Nanobody replacements at a basic and aromatic site on an FkbM methyltransferase

An arginine on a helix near the N terminus stood out at this site, where basic side chains mingled with aromatic ones. It belonged to the target, a methyltransferase FkbM domain-containing protein from Pseudomonadota.

Target sequence: MSIFTKTKQRFRRKRLFDLGIIPKEIDTAKLYGGDHGWVVDYSKLNSNSVVYSVGVGSNIDFDLALIQELKLKVYAFDPTPRSIEWIEKQSLSKSFKFIPVGLGSNDGEMEFFPPRKESSSHFSPIDRYNNLEVETIKAPVKTLKSIAQEFGHQTIDLLKMDIEGAEYEVIDNLEEQEVEINQILIEFHHMYKGISLDETKNAIDKLRKLGFELFHISQRTYEFSFRKT

Starting nanobody: DVQLVESGGGLVQAGGSLRLSCAASGFNIEYYDMYWGRQAPGKGREWVSGIIISDGDTYYASSVKGRFTISRDNAKNTLYLQMNNLKPEDTALYYCATDRDDGDYDDDDDVYWGQGTQVTVSS

Co-folded model of the target and the binder:
């Protein structure tokens, strides 16, 4: 990691600190999935835990680490064609269940904008580059309530959201979903055009009001780990 | 194409002031984080200052804080660095940069740099 990257990460962390966004560290936190992994409170997870991994992209190292180390099943969700094609080429465990549907605040379809780099699978519902000449795709999305009902789940023990800017609307609508969630991992996207750090602050405050406690912020400063207290 | 062109450097006596400009083209600076860096002869590149798009927050290296001010004029698509109370140790080639992150955050390939403008502070 270059000195330039370390300096940017230091500035971003200071911005969070100045807004009072500071994790309360816990002894039961562990990194799963290596360099592209997430920090999880493993003390509340077991082989019967319900795990939703939303936003697969081209990387399931985290999902596979949970399956291997905790002996649980992961339900993974991504509606984008590039991610679906990527998954179809993988040799997958029976414990990994892929559903080609996105997470949204309403059931239906959502328009997704392609990434700037053709090698990237980071499709987003946000027009990150104000490029109206690109072809978008339409893909199915469902609410958390609809997904949980489909699988007969009353409680989600771990929810990972890396959904390229849609997380803010999902968080705004969480209380309405009537689903108990015990731990949330979120990549926020306040580096995208049209998404401010204040929107991330407001989302974190809403999670706090719902009883979630922030216990980890990644070195990159965009991945956040919350647990229900 | 992204292009950053710095200007406003020169020779100045210690205690003097300069204002650097960075004219950007190929993107709107209003939507991206913008930075100033510098490189003294025979030394590595160091951060000087940054401005963050979300709310316009500014950051400074401890060596320049209180003396340097970063600002921008979005209508002119131009970044500025006002440098006051200059010291001989401020002598360096000054660069502007932008971080045009594309979902692989902290990928150094997404950082664009200008060619730089020389600042020389005589004692």

All structures and binding changes came from computational predictions of each variant's interface, and none was measured. Numbering ran sequentially along each chain, without an antibody scheme, and every replacement was in the binder.

In round 1, D55G in CDR2 with D99Y and D110Q in CDR3 was predicted to weaken binding. Three negative charges were removed, but neither this variant nor the start could be placed reliably on the target, so contacts offered no explanation.

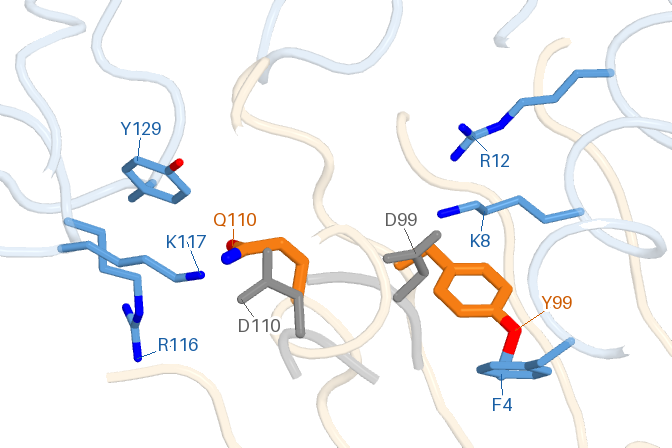
D99Y and D110Q near target F4, K8 and R116, with old side chains gray, new ones orange and target residues blue. These views use one predicted model apiece and draw its polar contacts as dashes; the description keeps to bonds found in a majority of the models.

Round 2 combined Y31K in CDR1, I53L in CDR2 and D102G in CDR3, and was expected to hurt binding relative to the start. Losing a ring or loosening CDR3 may have mattered, although the binder's position remained uncertain.

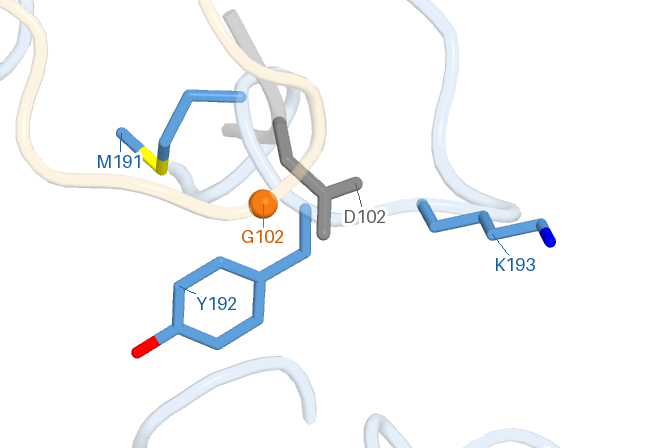
D102G near target M191, Y192 and K193, with the old binder laid onto the new pose.

With Y35K in CDR1 and R100K and D110S in CDR3, the round 3 variant was predicted to bind worse than the start. It carried more positive charge, but had no dependable contacts to interpret.

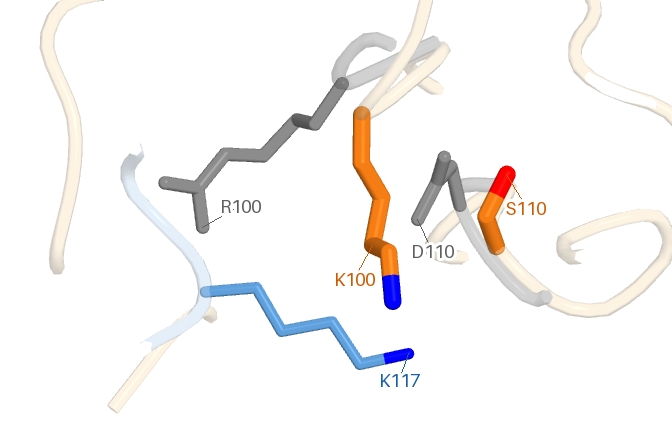
R100K and D110S with target K117, the old binder overlaid on the new pose.

Round 4 tried Y35F, G103M and D110N, which left predicted binding about the same. Keeping a ring at 35 and making CDR3 more hydrophobic did not settle the binder's placement.

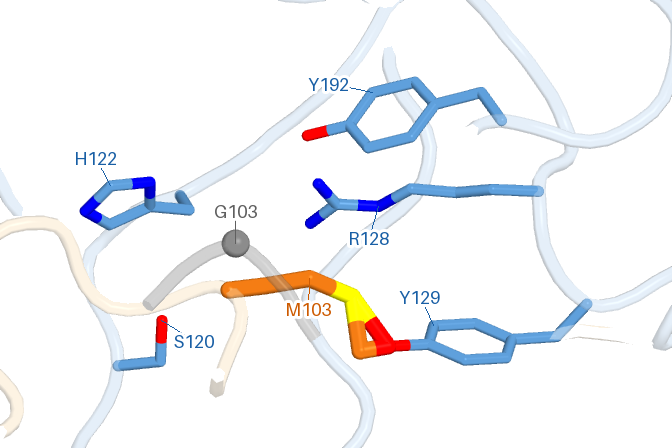
G103M with target H122, R128, Y129 and Y192.

In round 5, D102N, Y105D and D106L made little difference to expected binding. This rearrangement of CDR3 charges also left the interface unresolved, and the start remained the running best.

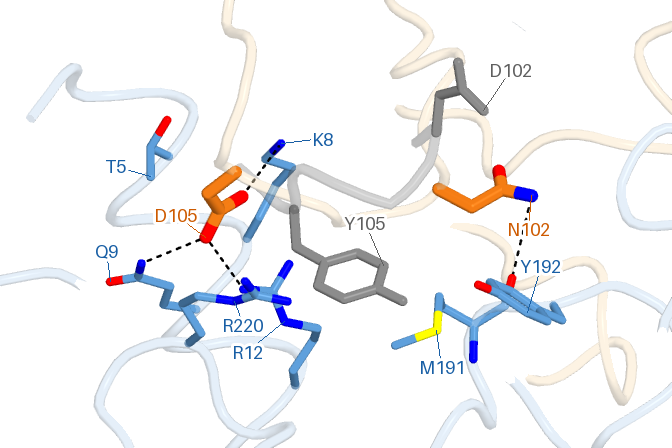
Y105D and D102N with target K8, R12, Y192 and R220.

Round 6 introduced I53A, D102P and G103S, and the variant was predicted to bind far better, becoming the running best. A defined interface emerged, with P102 resting against target Y129 and Y192, S103 against target Y192, and A53 just grazing target K193. Proline plausibly stiffened CDR3 and offered the tyrosine rings a nonpolar surface, though no replacement was tested alone.

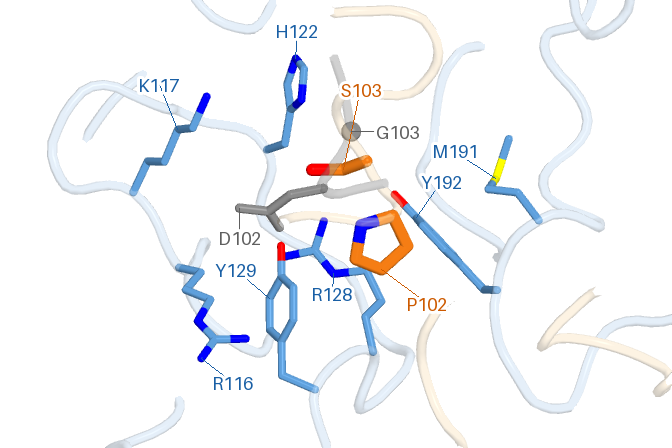
D102P and G103S with target R128, Y129, M191 and Y192.

In round 7, I52L in CDR2 with D104P and V111I in CDR3 was predicted to strengthen binding, and all three were carried forward. L52 lay against target R15, which isoleucine had only brushed, and I111 reached target F4, where valine had lacked a steady contact. Position 104 traded a salt bridge with target K117 for a backbone hydrogen bond to target R220. The binder shifted, and its Y105 lost a hydrogen bond to target E187 and packing against target M191 and R220. Better nonpolar fit and a stiffer loop may have outweighed these losses.

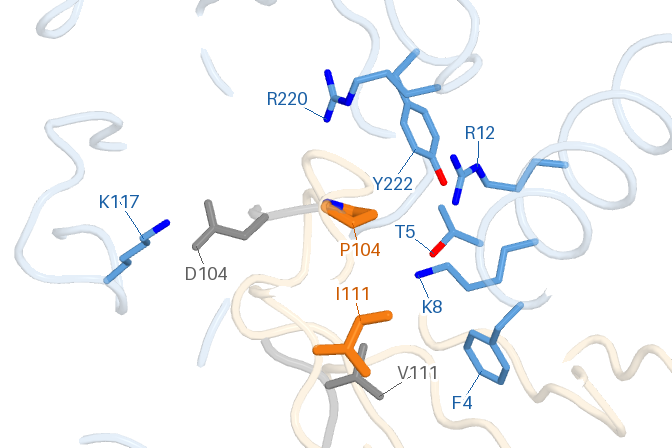
D104P and V111I with target F4, K117, R220 and Y222.

The round 8 variant, carrying D55E, Y59E and R100W, was expected to be a much weaker binder than the running best. In CDR2, D55 had formed a salt bridge with target R15, while Y59 had both packed against and hydrogen-bonded to it. Neither glutamate engaged that arginine, although E59 paired with target K14. W100, like the arginine before it, only skimmed the target, and binder S54 lost its hold on target H190 and M191. Keeping negative charge apparently could not compensate for disrupted CDR2 geometry.

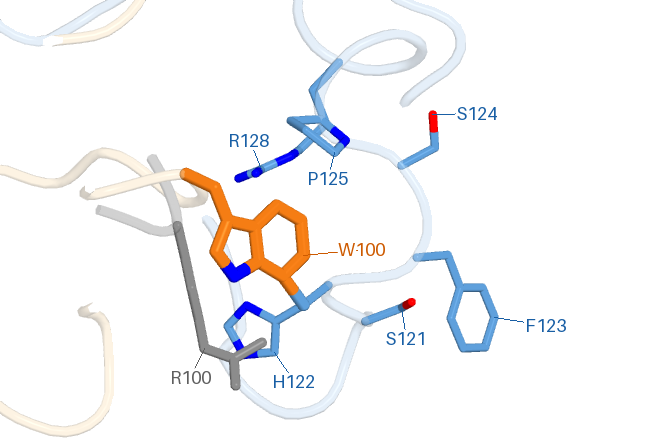
R100W near target F123, S124 and R128, with the old binder laid onto the new pose.

Round 9 brought N28D and E30D in CDR1 with Y105S in CDR3, a set expected to help binding and kept as the running best. D28 turned a marginal contact with target N130 into a hydrogen bond, and the shorter D30 preserved the salt bridge to target K193. S105 gave up the tyrosine's packing against target H36 and only brushed target R220. Elsewhere, binder P102, P104 and D108 gained packing against target R128, M1­91 and M1, respectively, perhaps because a smaller residue let CDR3 settle.

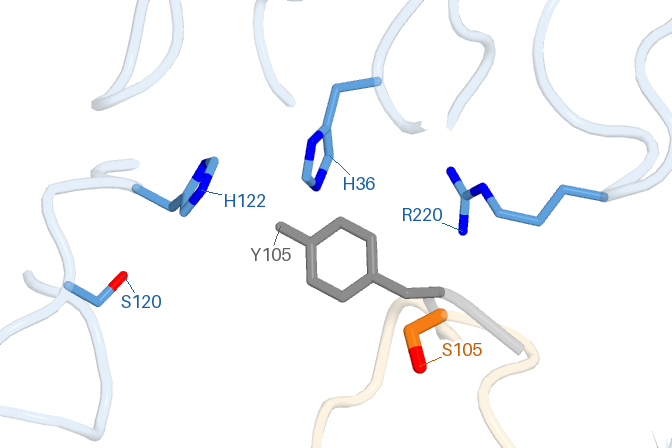
Y105S with target H36, H122 and R220.

In round 10, L52N, A53V and P102D were predicted to weaken binding greatly. N52 kept little of leucine's contact with target R15, while V53 leaned on target K193. D102 gained a salt bridge to target R128 and a hydrogen bond to target Y129, but lost proline's contact with target Y192. Binder D28 also lost its bond to target N130. The new polar contacts seemed a poor exchange for nonpolar packing and loop rigidity.

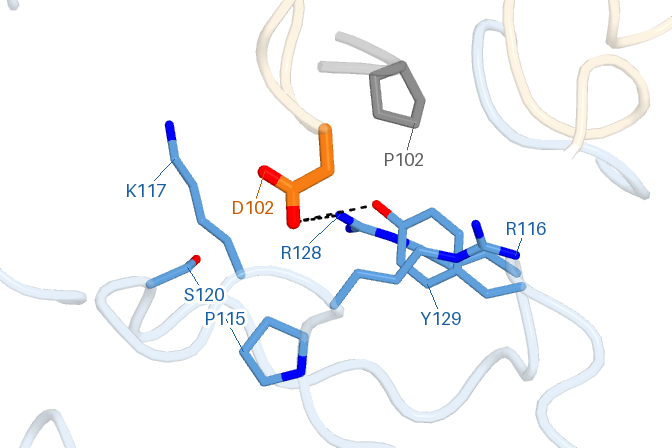
P102D near target K117, R128 and Y129, with the old binder overlaid on the new pose.

Round 11 tested D30E, Y35V and S105E, and the variant was predicted to bind far worse. E30 retained the salt bridge to target K193, and E105 hydrogen-bonded to target H122. V35 still met target F4 but lacked the tyrosine's packing against target K8. The binder shifted, gaining some contacts while its W47 left target F11 and its D101 lost a hydrogen bond to target Y129. The ring at 35 may have helped seat the binder on the helix.

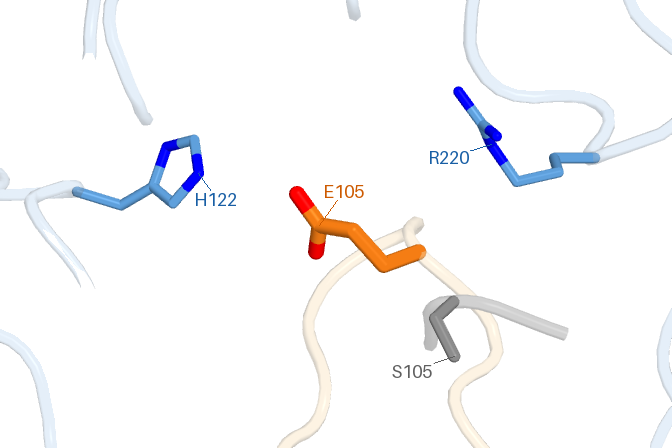
S105E with target H122 and R220.

In round 12, Y35G, L52E and S54Q were expected to hurt binding severely. The replaced residues had packed against target F4 and K8, R15, and M191, respectively, and S54 had hydrogen-bonded to the backbone of target H190. The variant could not be positioned reliably, possibly because several supports had changed at once.

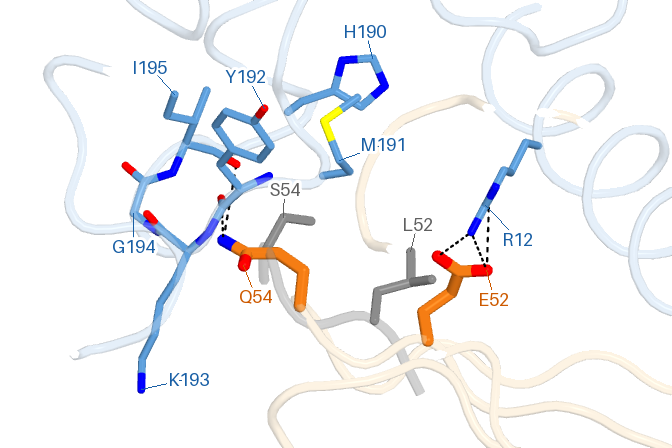
S54Q and L52E with target R12, H190 and M191.

Round 13 combined D28N, D30E and P102D, giving what was expected to be a weaker binder. N28 bonded to the backbone of target N130, and E30 still paired with target K193. D102 made only glancing contacts in place of proline's packing against target R128, Y129 and Y192. Binder Y31 and D101 lost contacts with target Y129, and binder Y32 lost its bond to target R116. Together with round 10, this suggested that proline suited this patch better than aspartate.

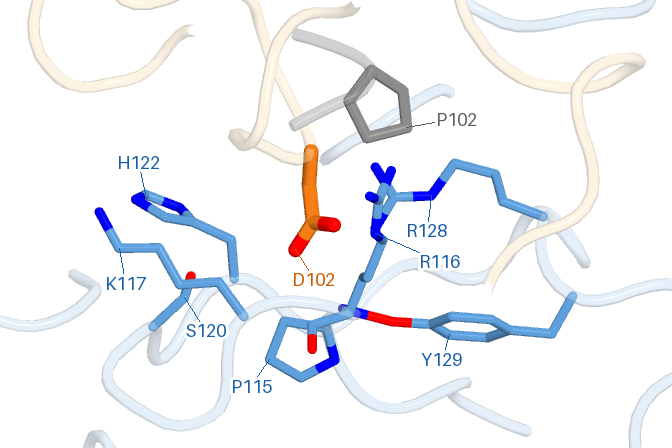
P102D with target R116, H122, R128 and Y129.

In round 14, D33Y, D55W and I111L were predicted to weaken binding sharply. D33 in CDR1 had only grazed target M191, whereas D55 had paired with target R15 and I111 had rested on target F4. Added bulk and the missing salt bridge were plausible causes, but the variant had no trustworthy placement to check them against.

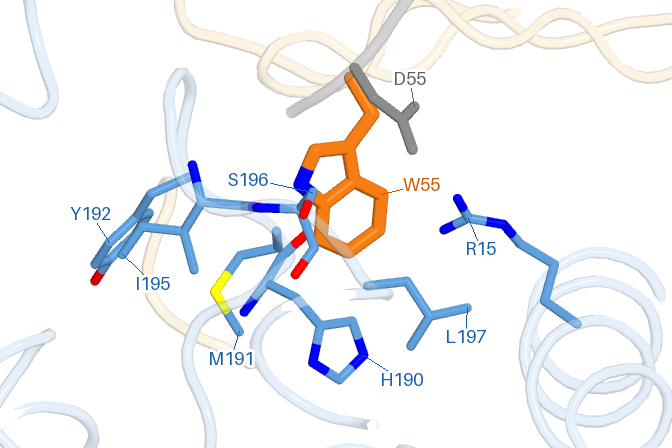
D55W near target R15, M191 and L197, with the variant laid onto the earlier design's pose.

The round 9 design was the best overall and was predicted to bind far better than the start, with a confidently modelled interface. It carried N28D, E30D, I52L, I53A, D102P, G103S, D104P, Y105S and V111I.

Final nanobody: DVQLVESGGGLVQAGGSLRLSCAASGFDIDYYDMYWGRQAPGKGREWVSGILASDGDTYYASSVKGRFTISRDNAKNTLYLQMNNLKPEDTALYYCATDRDPSPSDDDDDIYWGQGTQVTVSS

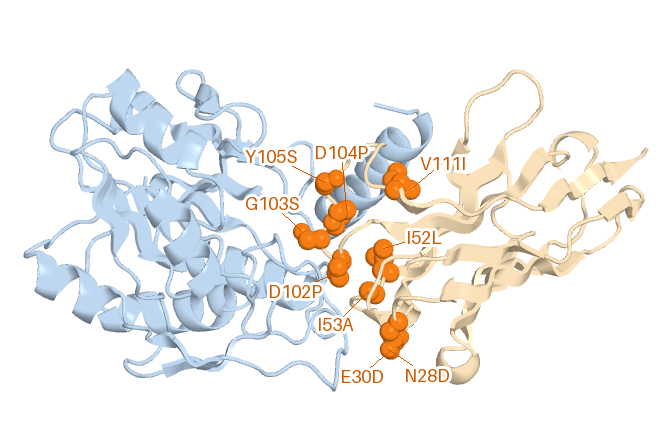
The whole final complex, with the target pale blue, the binder pale orange and side chains that differ from the start as orange spheres.

Along the target's N-terminal helix, the predictions favored aromatic and aliphatic packing flanked by acids. Binder Y35, I111 and framework W47 and W113 gathered around target F4. Binder D99 and D106 paired with target K8 and R12, respectively, while target R15 was held by the charges of binder D55 and D57 and the packing of L52 and Y59.

Against the target's loops, they favored a compact proline-serine-proline stretch at binder 102 to 104, meeting target Y129, M191, Y192 and R220. Short polar residues at binder 28, 30 and 54 and tyrosines at 31 and 32 added support. Although replacements were only tested in groups, the predictions argued against aspartate at 102, polar residues at 52, larger residues at 54 or 55, and removing the ring at 35, even where new salt bridges appeared.